The target was a RidA family protein from Ruminococcus. The site, approached here by a nanobody, combined a helical patch with several neighboring loops and a pair of charged strand residues.

Target sequence: MDFERVNIKGGSAYEDVAGYSRIVKAGPFVYVSGTTSVTPEGTVYGEGDPYEQAKYIFNKLVGLLEENGVSREEVVKVNIFATKSSYNNEITRAYSEYFKESRPCCTWIGIKELNRPTQLVEIEMQAIVGAKA

Starting nanobody: QVQLQESGGGLVQAGGSLRLSCAASGRVTPDMIFGWYRQAPGKERELVATIFGDGSTRYADSVRGRFTIARDNAKNTVYLQMNSLNPEDTAVYYCNALEQPKRPSDVFEYWGQGTQVTVSS

Modelled complex:
């Protein structure tokens, strides 16, 4: 069985340097690379505000998925990496605004650090086309 | 914050050479990753050459053997030596700097404004 594969850019120059994609679609399977609230201008959106950072990331990733034929209801897994456990309520609020009805699998893990101290949360996702909640 | 300024572009005949410079200022560190990108009219921007903090280099297949990227840490300047130019090399060339990433995700990056290279046949 040969899946058609499409690699989708997220706009970062580092994707080209390191050789990775923001999104890979392979047949019905969709994988989304870890993403933080870094803007196209190279700044961190929502400094000091884990809710705004998570909301920004969800808006960006859901938007990119929808542009590529993948709806938020087809997201089956969300992985959340945050630099402090105290951010949980704010990140969960943002998560719930997007996913409370489709209810994907969700992992939330505390980590030591991201590329800058101002990045408070990183999020990755998986989707399966045709698997709407 | 890092600022990048390209120079050295211009008009050159096919078979000729040009040397582009990218002057970096601000919080430049030795471990930053520098690259040259180019964008021809109607095409996507493409990576041409990369130089890593350890001095290692990588090149797009289309320029391998003709282009050389080099870095002068004393001057905070990155160079692109372009030899055996052909009309397909015509593009705006951009310098890019990436902060050394701890992981392959959103990496902080800086861009110059670009310099035009035009290769006449």
């Amino acid at each position: 069985m040969d899946f058609e594969r499409v690699n989708i850019k997220g706009g970062s120059a580092y994707e080209d340097v390191a050789g990775y994609s923001r999104i890979v679609k392979a047949g019905p399977f969709v994988y989304v690379s870890g993403t933080t609230s870094v803007t196209p201008e190279g700044t961190v959106y929502g400094e000091g505000d884990p809710y705004e950072q998570a909301k920004y990331i969800f808006n960006k990733l859901v938007g990119l998925l929808e542009e590529n034929g993948v709806s938020r209801e087809e997201v089956v897994k969300v992985n959340i990496f945050a630099t402090k456990s105290s951010y949980n309520n704010e990140i969960t609020r943002a998560y719930s605004e997007y996913f409370k009805e489709s209810r994907p699998c969700c992992t939330w893990i505390g980590i030591k650090e991201l590329n800058r101290p101002t990045q408070l949360v990183e999020i990755e996702m998986q989707a399966i086309v045709g698997a709407k909640a | 914050q890092v600022q990048l300024q390209e120079s050295g572009g211009g008009l050159v005949q096919a078979g000729g050479s040009l040397r582009l410079s990218c002057a970096a200022s601000g919080r430049v560190t030795p471990d930053m990753i520098f690259g040259w990108y180019r964008q021809a009219p109607g095409k996507e921007r493409e990576l041409v050459a990369t130089i890593f903090g350890d001095g290692s280099t990588r090149y797009a297949d289309s320029v391998r053997g003709r282009f050389t990227i080099a870095r002068d840490n004393a001057k905070n300047t990155v160079y692109l030596q372009m030899n055996s130019l052909n009309p397909e090399d015509t593009a705006v060339y951009y310098c890019n700097a990436l902060e050394q990433p701890k992981r392959p995700s959103d990496v902080f990056e800086y861009w110059g404004q670009g310099t035009q290279v035009t290769v006449s046949s």

Numbering runs sequentially along each chain rather than following an antibody scheme. At the start, the binder's framework and CDR2 covered the target's Ala13, Asp16 and Val17, while its long CDR3 loop reached across target Tyr14 toward Glu113, Asn115 and Arg116. Every structure and outcome here was computed, and none was verified by measurement.

All substitutions were made in the binder, each on the running best, which was initially the starting nanobody.

## Variant 1: positions 101 and 107

Consider Pro101 to Val with Val107 to Trp, both in CDR3. Predicted affinity fell far below that of the running best. Both original residues had rested against target Tyr14. Tryptophan may have crowded that spot, but no reliable pose emerged to confirm it.

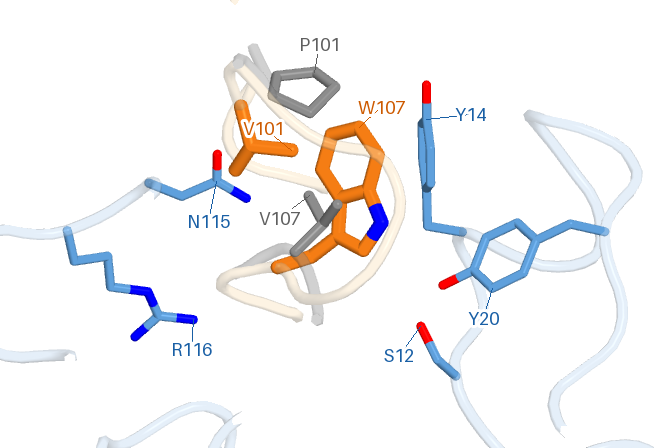
Val107 to Trp and Pro101 to Val near target Tyr14 and Tyr20, with old side chains gray, new ones orange and target residues blue. Only one of the repeated predictions is pictured each time, with dashes for its possible hydrogen bonds; the description keeps to bonds found in a majority of the models.

## Variant 2: positions 96 and 108

With CDR3's Asn96 to Lys and Phe108 to Met, modelled association deteriorated sharply. Asn96 had only grazed target Ala13, whereas Phe108 had nestled among target Val38, Gly42, Val44, Arg116 and Gln119. Where their replacements sat was uncertain.

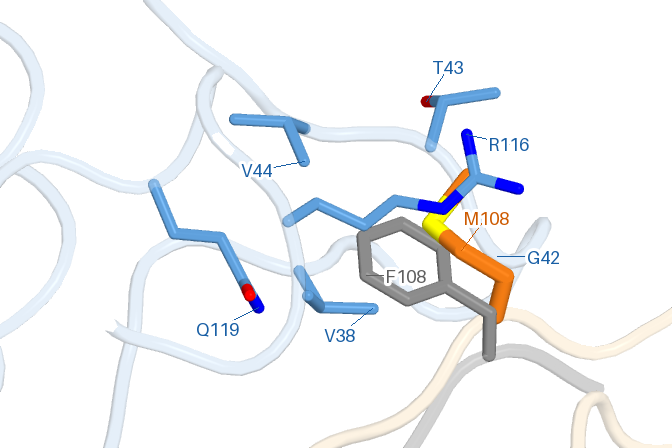
Phe108 to Met beside target Val38, Val44 and Arg116.

## Variant 3: positions 96 and 99

Swapping Asn96 to Ser and Glu99 to Arg gave a much weaker predicted binder. CDR3's Glu99 had formed a salt bridge with target Arg116, so arginine plausibly turned attraction into repulsion, though the complex could not be placed reliably.

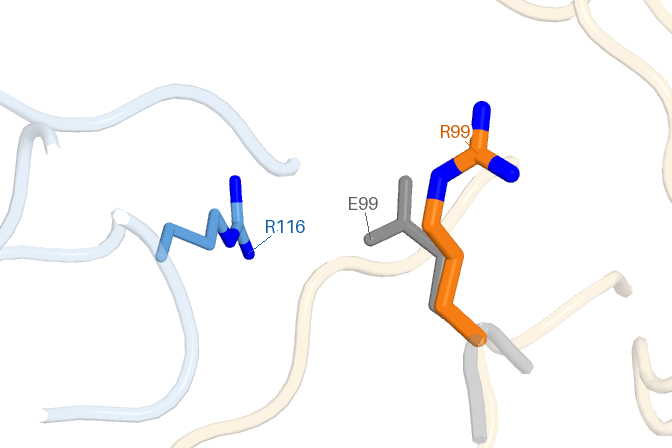
Glu99 to Arg beside target Arg116.

## Variant 4: positions 105 and 109

Take Ser105 to Ala and Glu109 to Arg in CDR3. Computed affinity was greatly lowered, leaving no trustworthy pose. Ser105's hydroxyl, which alanine lacks, had hydrogen-bonded to target Glu122, while Glu109 had bonded to target Ser12 and the Ala13 backbone.

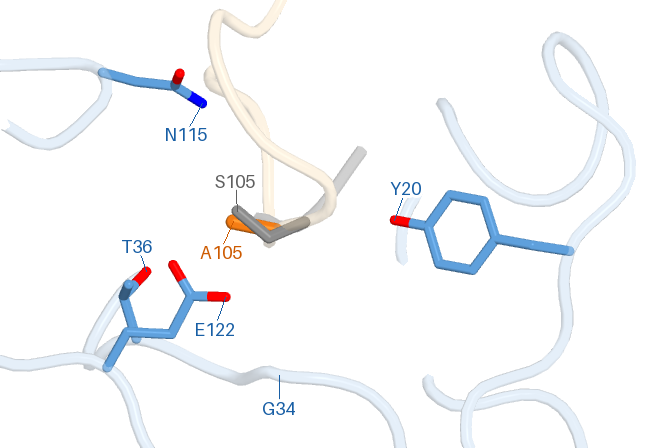
Ser105 to Ala near target Tyr20 and Glu122.

## Variant 5: positions 101 and 106

With Pro101 to Phe and Asp106 to Tyr, predicted association worsened severely. CDR3's Asp106 had paired with target Arg22 and hydrogen-bonded to target Thr36. The new arrangement was unresolved, but a neutral tyrosine cannot supply that salt bridge.

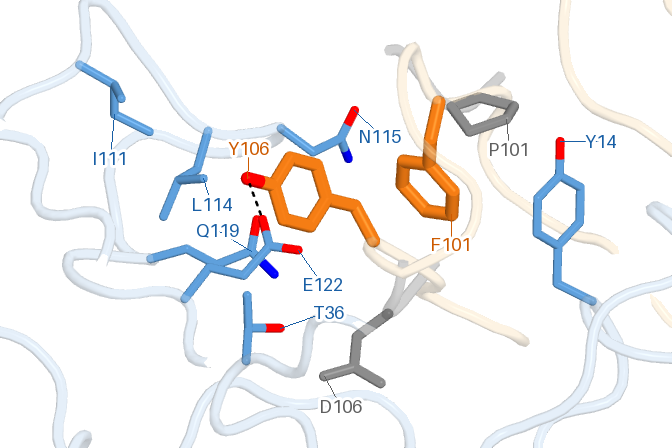
Asp106 to Tyr and Pro101 to Phe among target Tyr14, Thr36 and Asn115.

## Variant 6: positions 105 and 110

Changing CDR3's Ser105 to Leu and Tyr110 to Leu left a far weaker binder in the model, with no dependable pose. The old side chains had hydrogen-bonded to target Glu122 and Arg116, respectively, which leucine's hydrocarbon side chain cannot do.

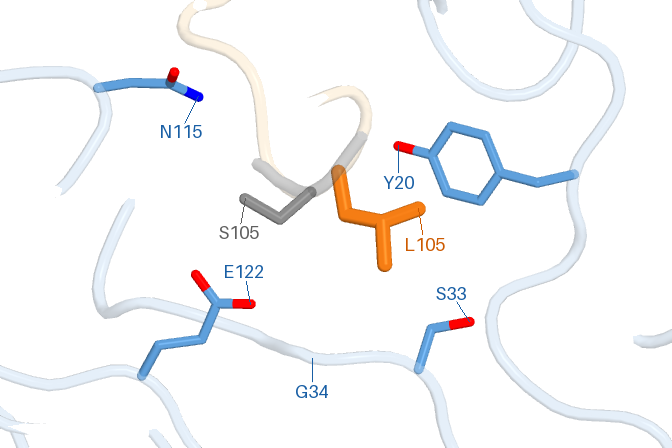
Ser105 to Leu near target Tyr20, Gly34 and Glu122.

## Variant 7: positions 101 and 108

Consider Pro101 to Asn with Phe108 to His. Expected affinity dropped steeply. More polar residues replaced those lying against target Tyr14 and the target's Val38 patch, perhaps weakening nonpolar packing, although the new contacts remained unclear.

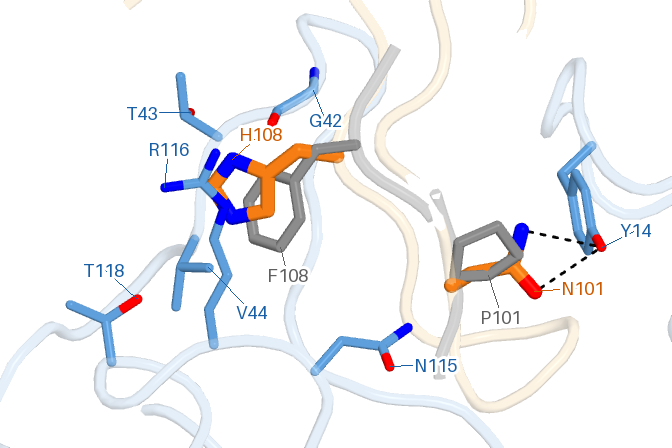
Phe108 to His and Pro101 to Asn near target Tyr14, Val44 and Arg116.

## Variant 8: positions 101 and 110

With Pro101 to Trp and Tyr110 to Leu, computed association declined drastically, and the binder found no convincing position. Added bulk beside target Tyr14, or losing the hydrogen bond to target Arg116, could have been responsible.

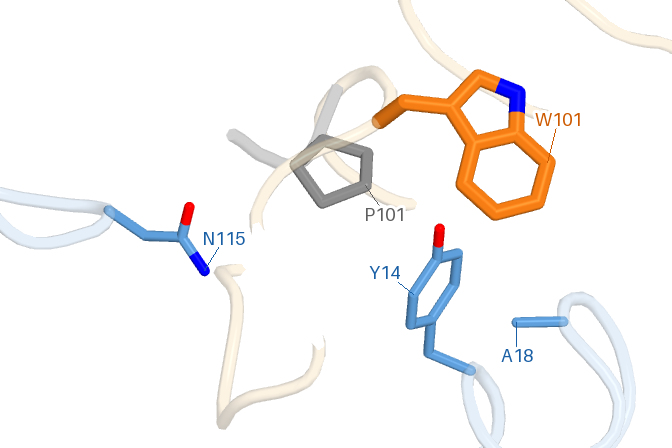
Pro101 to Trp, laid onto the earlier design's pose, near target Tyr14, Ala18 and Asn115.

## Variant 9: positions 52 and 108

Swapping Phe52 to Val and Phe108 to Tyr produced a weaker predicted binder. CDR2 gave up a ring that had touched target Val17, and the ring facing target Val38 and Val44 gained a hydroxyl. The pose was too uncertain to show which mattered.

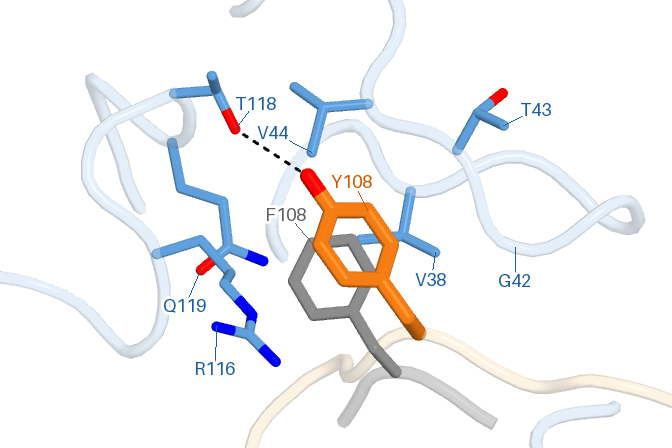
Phe108 to Tyr beside target Val38, Val44 and Gln119.

## Variant 10: positions 50 and 96

Take Thr50 to Glu and Asn96 to Ala. Relative to the running best, modelled affinity was lowered. CDR2's Thr50 had leaned on target Val17, and a charge may suit that nonpolar neighbor poorly, but no firm structure supported this inference.

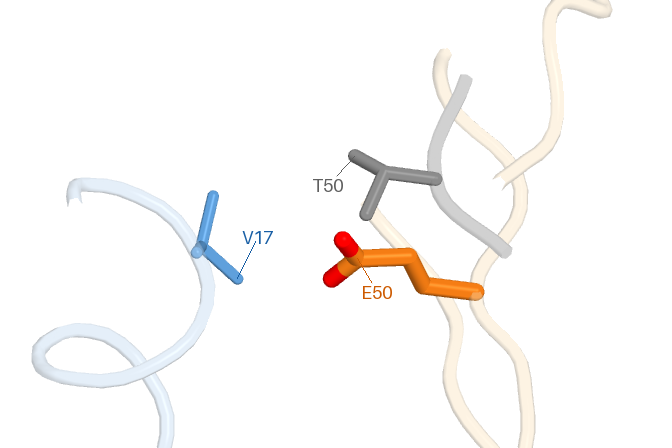
Thr50 to Glu beside target Val17.

## Variant 11: positions 58 and 101

With Arg58 to Ser and Pro101 to Gly, predicted association deteriorated greatly, and the pose became doubtful. CDR2's Arg58 had hydrogen-bonded to the target's Val17 backbone. Serine may have been too short to reach, while glycine may have loosened CDR3.

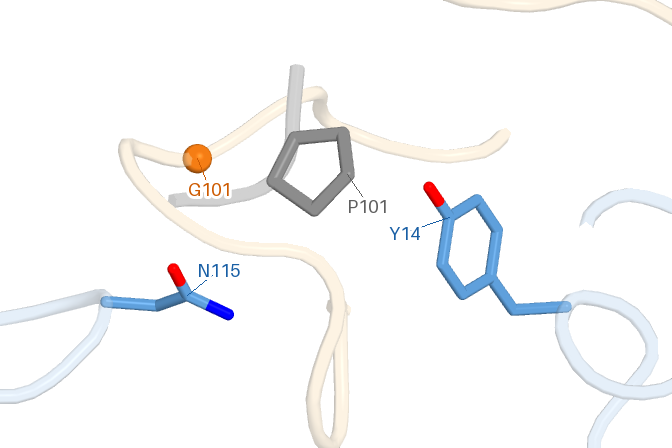
Pro101 to Gly near target Tyr14 and Asn115.

## Variant 12: positions 103 and 109

Changing CDR3's Arg103 to Tyr and Glu109 to Gln made a stronger predicted binder. Arginine had hydrogen-bonded to the backbone of target Glu113 and Leu114. Tyrosine instead bonded to Glu113's side chain and lay across target Glu113, Leu114 and Asn115, its flat ring perhaps fitting that loop better.

Gln109 traded a hydrogen bond with target Ser12 for one with the target's Gly11 backbone. Elsewhere, binder Glu44 lost its salt bridge to target Lys9. Neither substitution could take sole credit, and both were carried forward.

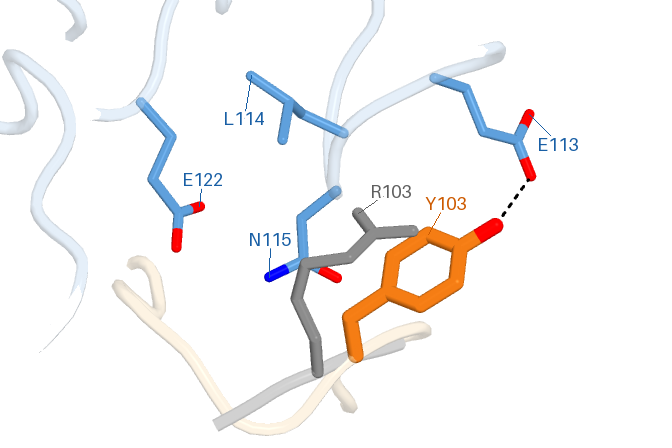
Arg103 to Tyr against target Glu113, Leu114 and Asn115.

## Variant 13: positions 108 and 109

Consider Phe108 to Pro with Gln109 to Asn. Predicted affinity rose far above that of the running best, and both were kept. Proline retained only target Arg116 from phenylalanine's broad footprint. Position 109 left target Gly11 and Ala13 for a backbone-to-backbone hydrogen bond with target Gly42.

Binder Glu99 now also pressed against target Arg116, and binder Gln100 bonded to it through the backbone, although Asp106 lost contacts with target Thr35 and Thr36. Since proline restricts backbone geometry, the pair may have favored a loop shape worth more than the lost packing.

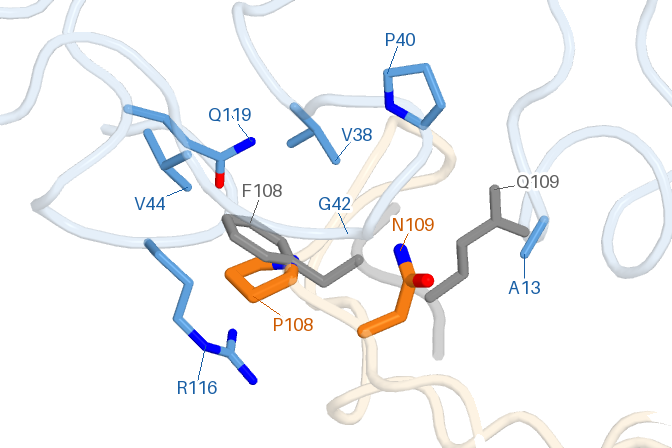
Phe108 to Pro and Gln109 to Asn near target Ala13, Gly42 and Arg116.

## Variant 14: positions 103 and 105

With Tyr103 to Ile and Ser105 to Leu, modelled association worsened sharply. Isoleucine still touched target Leu114 and Asn115 but lost Glu113. Leucine settled against target Tyr20 and Gly34, without serine's bonds to target Glu122 and Asn115. The new packing apparently did not repay the missing polar contacts.

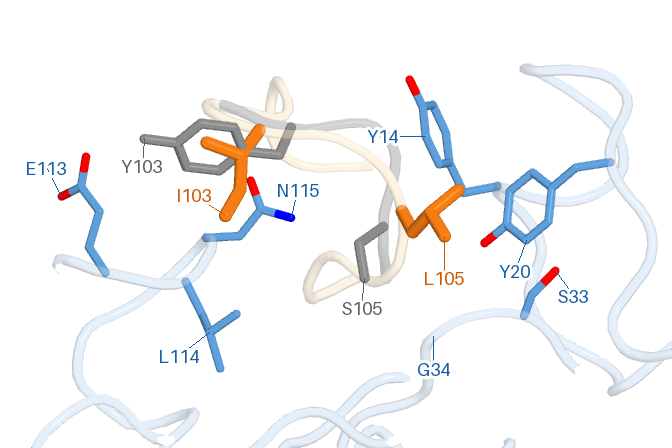
Ser105 to Leu and Tyr103 to Ile among target Tyr20, Gly34 and Glu113.

## Variant 15: positions 100 and 103

Swapping CDR3's Gln100 to Trp and Tyr103 to Leu yielded a much weaker computed binder. Tryptophan preserved the backbone bond to target Arg116 without adding contacts. Leucine kept tyrosine's packing partners but not its hydrogen bond to target Glu113, and binder Ser105's hydroxyl switched from target Glu122 to Asn115. Losing both glutamate bonds may again have mattered.

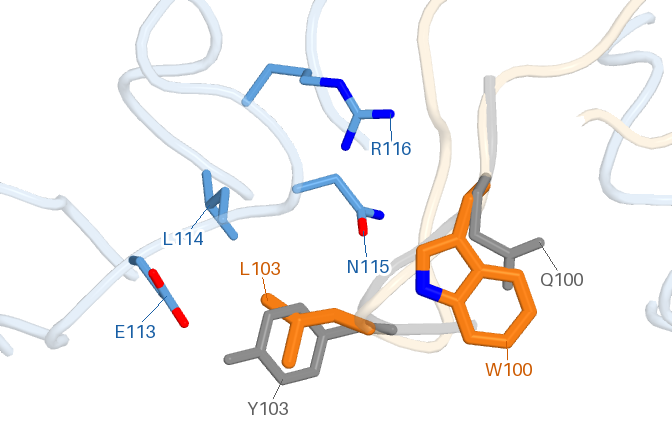
Tyr103 to Leu and Gln100 to Trp along target Glu113 through Arg116.

## Variant 16: positions 107 and 108

Take Val107 to Glu and Pro108 to Phe. Expected affinity was greatly reduced. Phenylalanine regained its broad patch, and glutamate exchanged valine's contact with target Asn115 for packing against target Tyr14 and hydrogen bonds to Ser12 and Tyr20. However, binder Leu47 and Arg58 let go of target Val17, suggesting that local gains disturbed the wider fit.

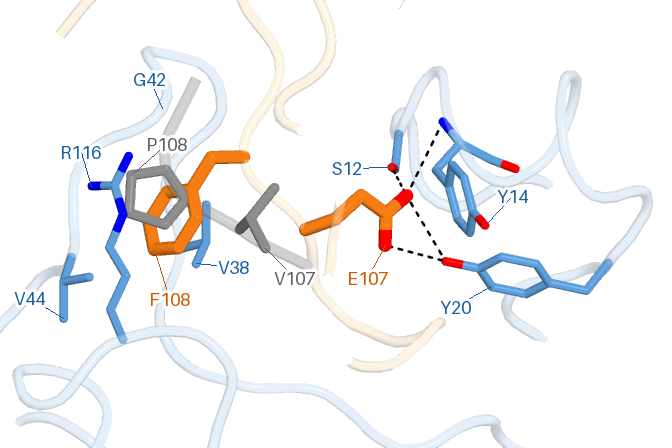
Pro108 to Phe and Val107 to Glu near target Ser12, Tyr20 and Val38.

## Variant 17: positions 58 and 101

With Arg58 to Ser and Pro101 to Phe, predicted association fell steeply. Serine lost the bond to the target's Val17 backbone and found no lasting replacement. Phenylalanine met only target Tyr14, as proline had. Binder Asp106 and Trp111 also lost contact with target Tyr20 and Glu41, respectively, hinting at a broader shift.

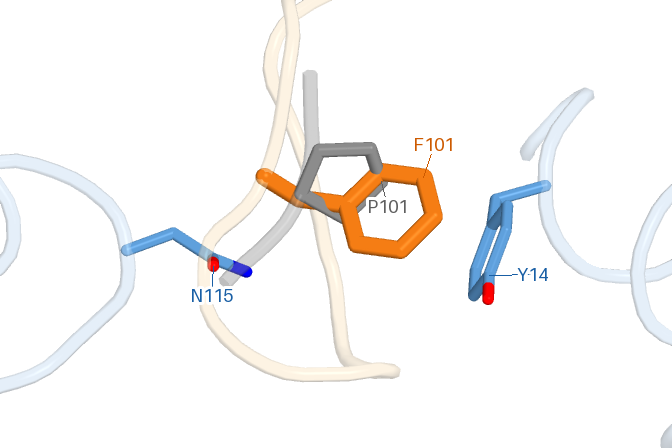
Pro101 to Phe beside target Tyr14 and Asn115.

## Variant 18: positions 96 and 106

Changing Asn96 to His and Asp106 to Gly gave a far weaker modelled binder. Histidine made fuller contact with target Ala13. Glycine kept the backbone bonds to target Asn115 and Gln119 but surrendered the salt bridge to target Arg22 and hydrogen bonds to Ser12 and Tyr20, plausibly the main cost. Binder Lys102's salt bridge to target Glu113 disappeared too.

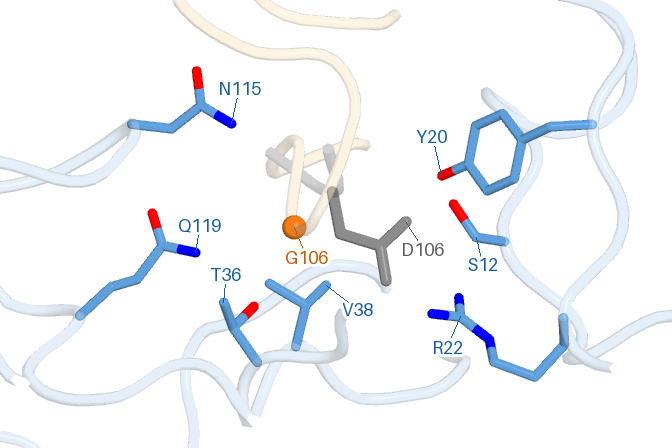
Asp106 to Gly among target Ser12, Tyr20 and Arg22.

## What this target wants

The overall best was variant 13, carrying Tyr103, Pro108 and Asn109. It was predicted to bind far better than the start, with a confidently modelled interface.

Final nanobody: QVQLQESGGGLVQAGGSLRLSCAASGRVTPDMIFGWYRQAPGKERELVATIFGDGSTRYADSVRGRFTIARDNAKNTVYLQMNSLNPEDTAVYYCNALEQPKYPSDVPNYWGQGTQVTVSS

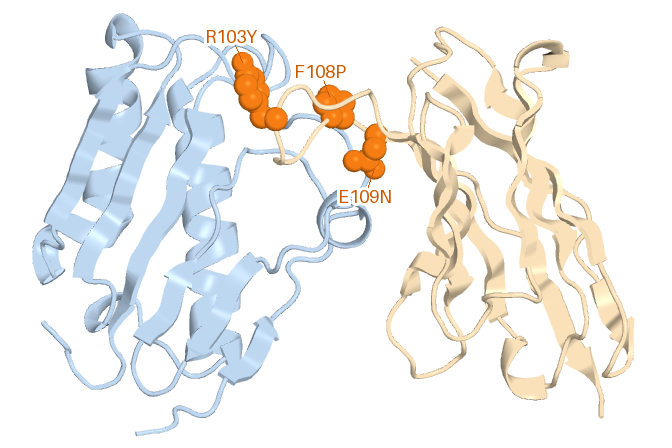
The final complex, with the target pale blue, the binder pale orange and side chains differing from the start as orange spheres.

The predictions favored a CDR3 that met the target's charged residues with polar partners: an acid at 106 for Arg22, another at 99 for Arg116, a small hydroxyl at 105 for Glu122, and Lys102 and a hydrogen-bonding ring at 103 for Glu113. They also favored Pro108 together with Asn109, possibly for loop shape. Binder Tyr37, Leu47, Phe52, Leu98 and Pro101 covered the target's helical patch, with the long Arg58 reaching its backbone.

Because substitutions came in pairs, individual lessons remain inferences. Still, the predictions disfavored every variant that replaced Pro101, Ser105, Asp106 or Val107, shortened Arg58, reversed the charge at 99 or put an aliphatic side chain at 103. Adding hydrophobic bulk at the expense of the polar network was the pattern to avoid.